Substitutions in a minibinder against a Halobacteriales MIP18 family-like protein

A phenylalanine, set one helical turn from a pair of glutamates, marked the binding site on the target, a MIP18 family-like domain-containing protein from Halobacteriales. All structures and outcomes described here were computed, and none was tested experimentally.

Target sequence: MNESLDETDVEEAIQNVTHPEIDATLYDLEMINSVSVENDDVEIDVAIPMMGIPPAVKQILRDRLATALEGLVDDPTIEFVQMSDQQRQRFFEMEEENWSGGLEGETSSDSSAPF

Starting binder, 94 residues: SNEREREIRLMAQEAARRIARGSPPSYLRYFLVSVTERGFRRFLALAREAVRELRPPPSRIRQFIRDLRIMRRHKRGAQRRMLSQLIAMLERLL

A model of the two together, with the target as the first chain:
Amino acid sequence: MNESLDETDVEEAIQNVTHPEIDATLYDLEMINSVSVENDDVEIDVAIPMMGIPPAVKQILRDRLATALEGLVDDPTIEFVQMSDQQRQRFFEMEEENWSGGLEGETSSDSSAPF
Amino acid sequence: SNEREREIRLMAQEAARRIARGSPPSYLRYFLVSVTERGFRRFLALAREAVRELRPPPSRIRQFIRDLRIMRRHKRGAQRRMLSQLIAMLERLL
């Protein structure tokens, strides 16, 4: 293990984690508000566009972040916080451009998106 | 609360912008999970005003309605009723 874990180590480990429904990283979506490391305890604040996002999406986000941190952090704390208005606007712009189209995605020629 | 009202206004403005740009209503999937029926009625009023202000071509409104119908096919209960109400409101603007 790294003797001195810091925020940069965590940020590098999670930099490529993507959203389950949007073809973009969490960083591109402005969903990583902060990473804190104190005494090897890691807390990540994940910003979401509104607090009522589907529980399944929250769980996938937790799982992907935890998987990305395997070998560095055993049990990172993932907190969901509400986006600022500026973050939400950027999130919607990125979602609009990168929506995957399969789930709830009105854009597939023949798919019926479950939601 | 003031924060909940602000959220509803932002969602209504986003609906109008997506209509005007010919973009899908995909973002609504988040809003429909959490919104109350009262909050949704407020959303409809604000969205109607925003769409009327932007004056998108009828073809853009029809495109958005078609996409909403696709989304609705897999919804039940309150979410299905909300999508039907939104579709009906947009149809009246045509």
């Amino acid at each position: 293990m790294n003797e001195s874990l810091d925020e940069t180590d965590v940020e590098e480990a999670i930099q490529n984690v993507t959203h389950p429904e949007i073809d973009a990283t969490l960083y591109d979506l402005e969903m990583i508000n902060s990473v804190s490391v104190e005494n090897d305890d890691v807390e990540i604040d994940v910003a979401i566009p509104m607090m009522g996002i589907p529980p399944a999406v929250k769980q996938i986000l937790r799982d992907r972040l935890a998987t990305a941190l395997e070998g560095l952090v055993d049990d990172p704390t993932i907190e969901f916080v509400q986006m600022s208005d500026q973050q939400r606007q950027r999130f919607f712009e990125m979602e609009e451009e990168n929506w995957s189209g399969g789930l709830e995605g009105e854009t597939s020629s023949d798919s019926s998106a479950p939601f | 609360s003031n924060e909940r009202e602000r959220e509803i206004r932002l969602m209504a403005q986003e609906a109008a912008r997506r209509i005007a740009r010919g973009s899908p209503p995909s973002y609504l999937r988040y809003f429909l999970v959490s919104v109350t029926e009262r909050g949704f009625r407020r959303f409809l009023a604000l969205a109607r005003e925003a769409v009327r202000e932007l004056r998108p071509p009828p073809s853009r409104i029809r495109q958005f309605i078609r996409d909403l119908r696709i989304m609705r096919r897999h919804k039940r209960g309150a979410q299905r009723r909300m999508l039907s109400q939104l579709i009906a409101m947009l149809e009246r603007l045509l």

The binder's first two helices lay across target Phe92, Glu95, Glu96 and the loop bearing Met50, while its fourth helix met the target's C-terminal tail. Each mutant was made from, and compared with, the best binder so far, called the parent.

Arg18→Val replaced a first-helix arginine that formed a salt bridge with target Glu95, hydrogen-bonded to the Phe92 backbone and rested against Glu96. The binder bearing it was predicted to fall far short of the parent. No reliable pose emerged, probably because a short, uncharged valine could make neither polar link.

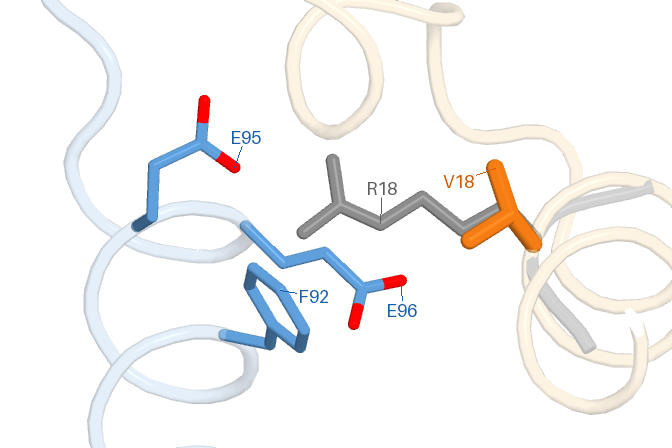
Arg18→Val laid onto the parent's pose, with the old side chain gray, the new one orange, and target Phe92, Glu95 and Glu96 blue. The close-ups each come from a single predicted structure, whose polar contacts are dashed; the text counts only contacts that most of the models share.

Met11→Glu + Phe31→Leu altered two residues touching target Met50; the binder's methionine also reached target Arg88 and Phe92. This mutant was expected to bind far less avidly than the parent and could not be placed with confidence. A charge in a hydrophobic patch was a plausible cause, although the loss of the aromatic ring may have contributed.

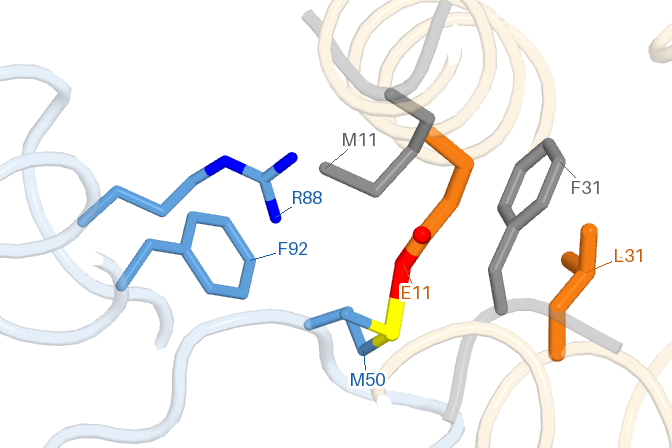
Met11→Glu + Phe31→Leu beside target Met50, Arg88 and Phe92.

Tyr27→Ala removed a second-helix ring that lay against target Phe92. The modelled grip was about as tight as before, and the parent was retained. Alanine still touched Phe92, and binder Val33 gained contacts with target Ile53 and Pro54, suggesting that the tyrosine gave little net benefit.

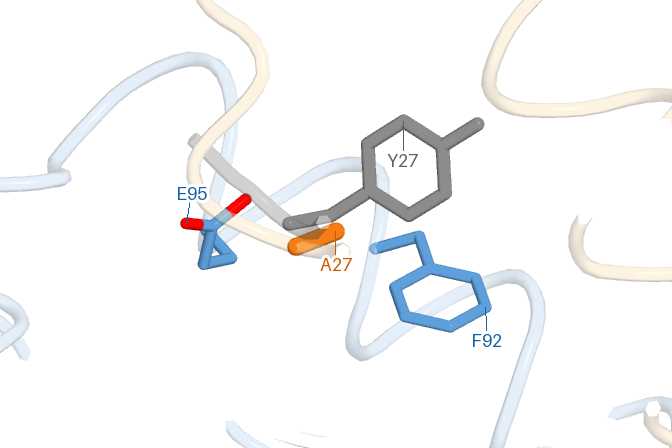
Tyr27→Ala near target Phe92 and Glu95.

Arg73→Gln neutralized a fourth-helix residue that only grazed target Ser112. The binder bearing it was predicted to perform like the parent. Glutamine found no lasting partner, and so marginal a contact was apparently dispensable.

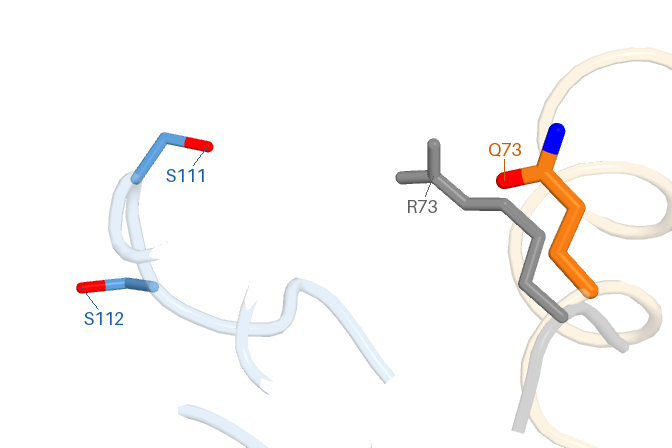
Arg73→Gln near target Ser111 and Ser112.

Arg73→Thr put a shorter, branched side chain at the same position near target Ser112. This mutant was expected to bind much as the parent did and was not kept. Threonine also stayed clear of the target, and a new contact between binder His74 and target Glu106 brought no evident gain.

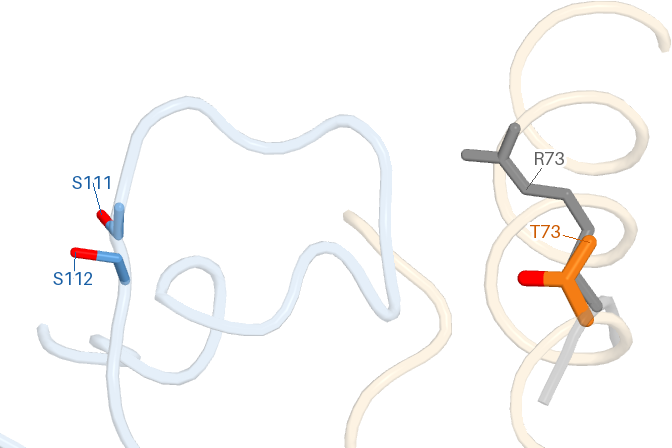
Arg73→Thr with target Ser111 and Ser112.

Tyr27→Phe + Val33→Pro removed the hydroxyl from the ring against target Phe92 and replaced a second-helix valine resting on target Gly52. The predicted grip was far tighter than before, and this mutant became the parent. Binder Phe27 stayed on Phe92, while Pro33 only brushed target Gly52 and Pro54.

The pose also shifted. Binder Tyr30 left target Pro49 and Met50 for Trp99, binder Ser34 and Asp67 reached target Met50 and Leu103, respectively, and binder Arg29 lost its salt bridge to target Glu95. A less polar ring may have suited Phe92, or proline may have reshaped the helix against the target loop; neither substitution was tested alone.

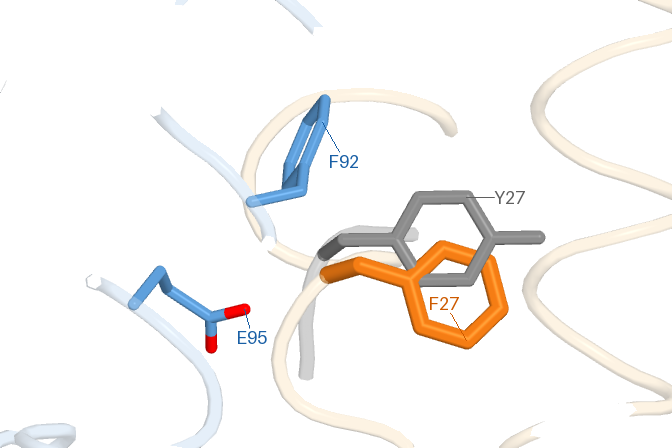
Tyr27→Phe beside target Phe92 and Glu95.

Ser34→Asp + Arg76→Pro changed a second-helix serine, which touched target Met50 and hydrogen-bonded to the Gly52 backbone, and a loop arginine with no stable target contact. The binder bearing both was predicted to match the parent, which was retained. Aspartate preserved the serine's contacts and proline remained off the target, which may explain the tolerance, although contacts with the target's tail were rearranged.

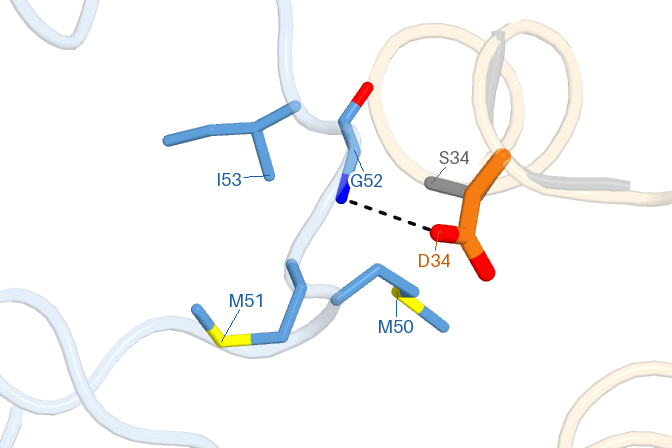
Ser34→Asp beside target Met50, Met51, Gly52 and Ile53.

Arg73→Ile replaced an arginine that, in the current parent, formed a salt bridge with target Glu104. The mutant was expected to bind about as avidly as the parent. Isoleucine leaned against Glu104 instead, suggesting that the charge pair added little.

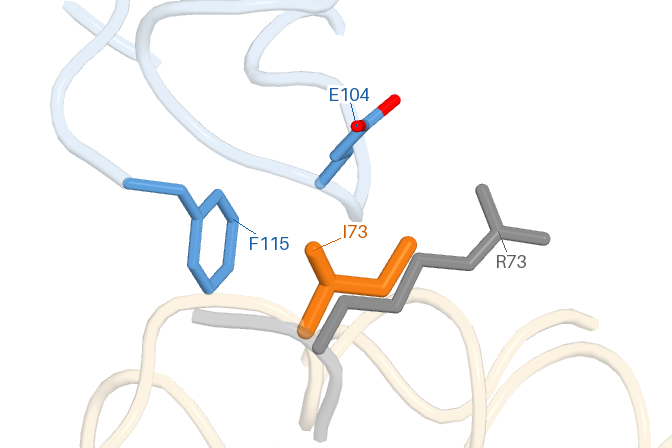
Arg73→Ile with target Glu104 and Phe115.

Asn2→Glu + Phe27→Val changed a first-helix residue with no regular target partner and the ring on target Phe92. The computed grip was looser than before. Valine still reached Phe92, but binder Tyr30, Ser34 and Arg73 lost their respective interactions with target Trp99, Met50 and Glu104. Position 27 was the likelier cause, though it was not isolated. Since alanine had been tolerated in the starting design, valine's poor fit to helices or the demands of the shifted pose seemed better explanations than size alone.

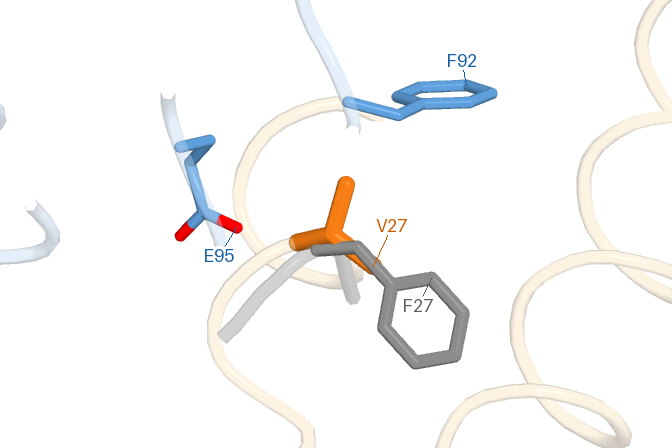
Phe27→Val near target Phe92 and Glu95.

Arg6→Asp + Ser26→Ala altered a first-helix arginine paired with target Asp85 and a second-helix serine that hydrogen-bonded to target Glu95 and touched Trp99. The binder bearing them was predicted to underperform the parent by a wide margin. The new aspartate sat close to the like charge of Asp85, while alanine kept the Trp99 contact without the hydrogen bond. Repulsion, the missing bond or both could have been responsible.

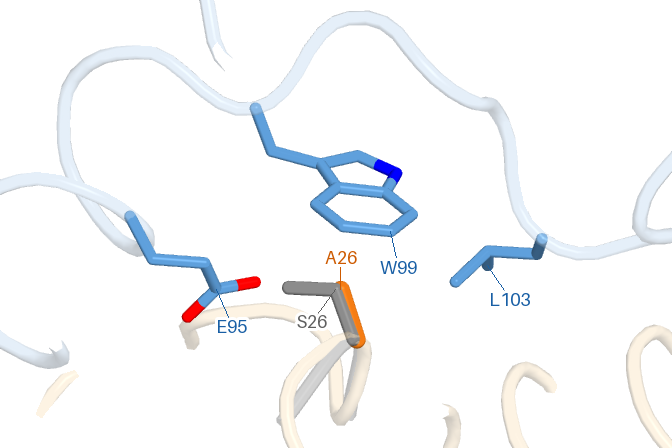
Ser26→Ala among target Glu95, Trp99 and Leu103.

Glu7→Met replaced a first-helix glutamate that lay along target Arg88 and formed a salt bridge with it. This mutant was expected to bind more avidly than the parent and was carried forward. Methionine stayed against Arg88 and also reached target Met50, so broader nonpolar packing apparently outweighed the lost charge pair.

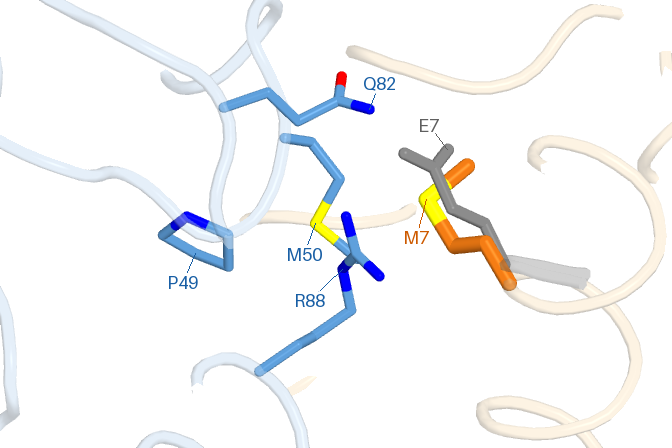
Glu7→Met with target Pro49, Met50, Gln82 and Arg88.

Arg29→Glu reversed the charge of a second-helix residue that paired with target Glu21 and lay against Pro54 and Trp99. The predicted grip was far looser than before, with no dependable pose. Glutamate probably turned the attraction to Glu21 into repulsion and offered less side chain for packing.

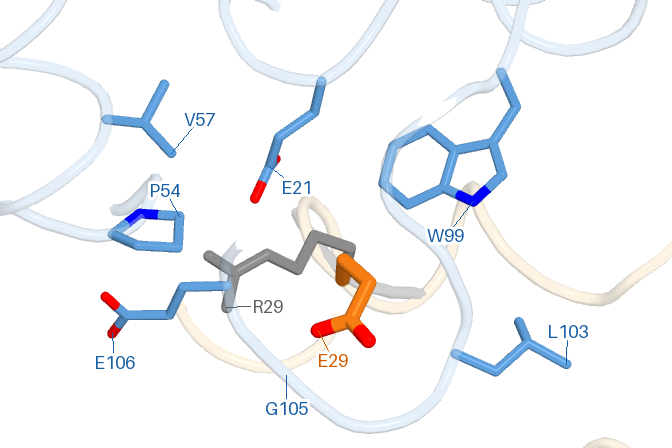
Arg29→Glu laid onto the parent's pose, near target Glu21, Pro54 and Trp99.

Asp67→Pro changed a fourth-helix residue in contact with target Leu103. The binder bearing it performed like the parent in the predictions and was not kept. Proline met target Phe115, while binder Ile70 and Arg73 lost their links to target Glu104. The tail appeared able to settle in several ways at little cost.

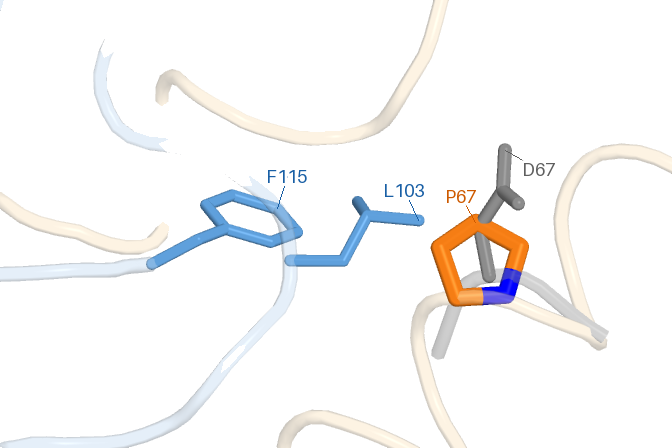
Asp67→Pro with target Leu103 and Phe115.

Glu14→His removed a first-helix negative charge close to target Glu96. The mutant was expected to bind much as the parent did and was set aside. Histidine settled against target Phe92; the contacts did not explain why this, together with relief of the like-charge pairing, gave no advantage.

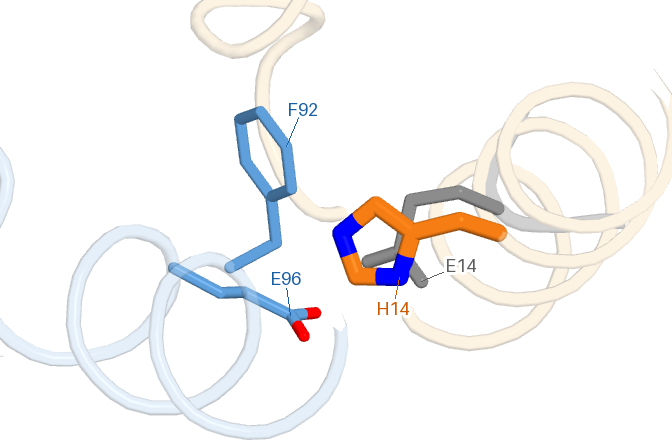
Glu14→His beside target Phe92 and Glu96.

Arg21→Val replaced a first-helix arginine salt-bridged to target Glu96. The modelled grip was essentially unchanged, and the parent stood. Valine scarcely reached Glu96, but binder Arg17 took over the salt bridge, which probably compensated.

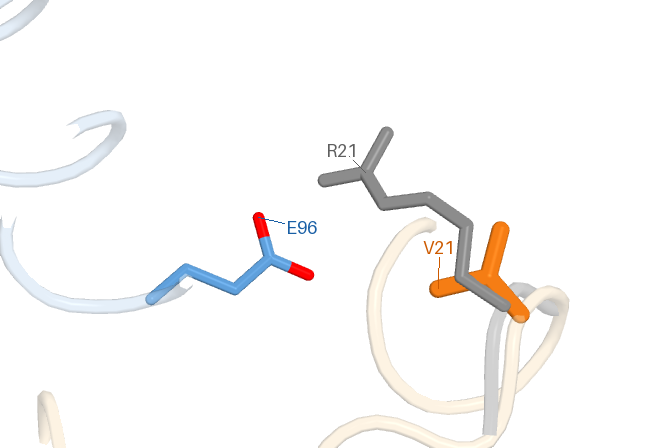
Arg21→Val beside target Glu96.

Phe31→Asn exchanged a second-helix ring resting on target Met50 for a small polar amide. The binder bearing it was predicted to do far worse than the parent. Asparagine still touched Met50, but despite some new contacts elsewhere, binder Leu10, Met11 and Arg29 parted from target Arg88, Phe92 and Pro54, respectively. The large hydrophobic ring probably helped seat both helices.

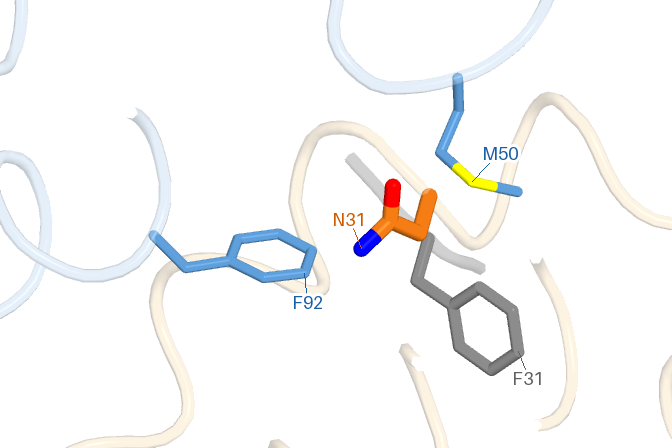
Phe31→Asn near target Met50 and Phe92.

Arg18→Tyr + Arg73→Thr replaced the arginine engaging target Phe92, Glu95 and Glu96 and the one paired with target Glu104. The mutant was expected to bind far less avidly than the parent, and its placement was uncertain. Because position 73 had tolerated each earlier substitution, the likely cause was tyrosine's inability to supply the charge and hydrogen-bond geometry of binder Arg18.

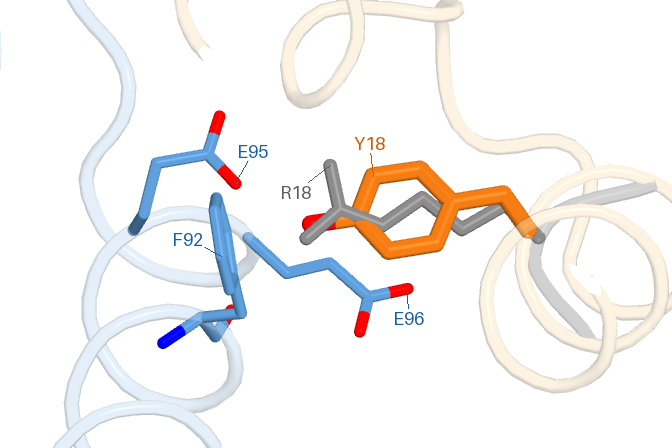
Arg18→Tyr laid onto the parent's pose, with target Phe92, Glu95 and Glu96.

Arg18→Lys + Ser34→Met kept a positive charge at the position facing target Glu95 and enlarged the serine lying against target Met50 and Gly52. The computed grip was far looser than before, and no convincing pose was found. Lysine may have been unable to bridge Glu95 and the Phe92 backbone as a guanidinium group could, or methionine may have crowded the target loop; the two effects were not separated.

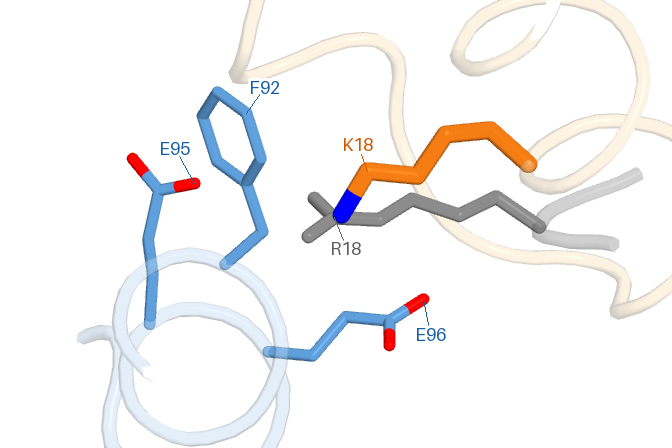
Arg18→Lys with target Phe92, Glu95 and Glu96.

The best design overall carried Glu7→Met + Tyr27→Phe + Val33→Pro. It was predicted to bind far better than the starting binder, with a confidently modelled interface.

Final sequence: SNERERMIRLMAQEAARRIARGSPPSFLRYFLPSVTERGFRRFLALAREAVRELRPPPSRIRQFIRDLRIMRRHKRGAQRRMLSQLIAMLERLL

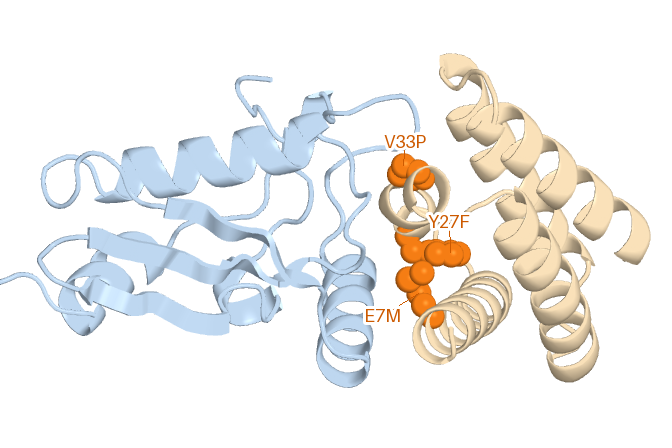
The final complex, with the target pale blue, the binder pale orange and the side chains that differ from the start as orange spheres.

Taken together, the predictions favored a hydrophobic center flanked by positive charges and hydrogen-bond donors. Binder Met7, Met11 and Phe31 covered target Met50, with methionine preferred to a salt-bridging glutamate at position 7. Binder Phe27, against target Phe92, and binder Pro33, by target Pro54, were favored as a pair. Around this center, the predictions favored arginine at binder position 18, for target Glu95 and the Phe92 backbone, and at position 29, for target Glu21. Binder Arg6 and Ser26, facing target Asp85 and Glu95, were supported only jointly, and binder Tyr30 was closely engaged but never varied.

The predictions disfavored replacing binder Arg18, making position 29 acidic or putting a small polar residue at 31. Less directly, the double mutants argued against acidic residues at binder positions 6 and 11 and valine at 27. The substitutions tried at binder positions 14, 21, 67 and 73 made little predicted difference, so the rim and the contacts with the target's tail appeared to leave the most freedom.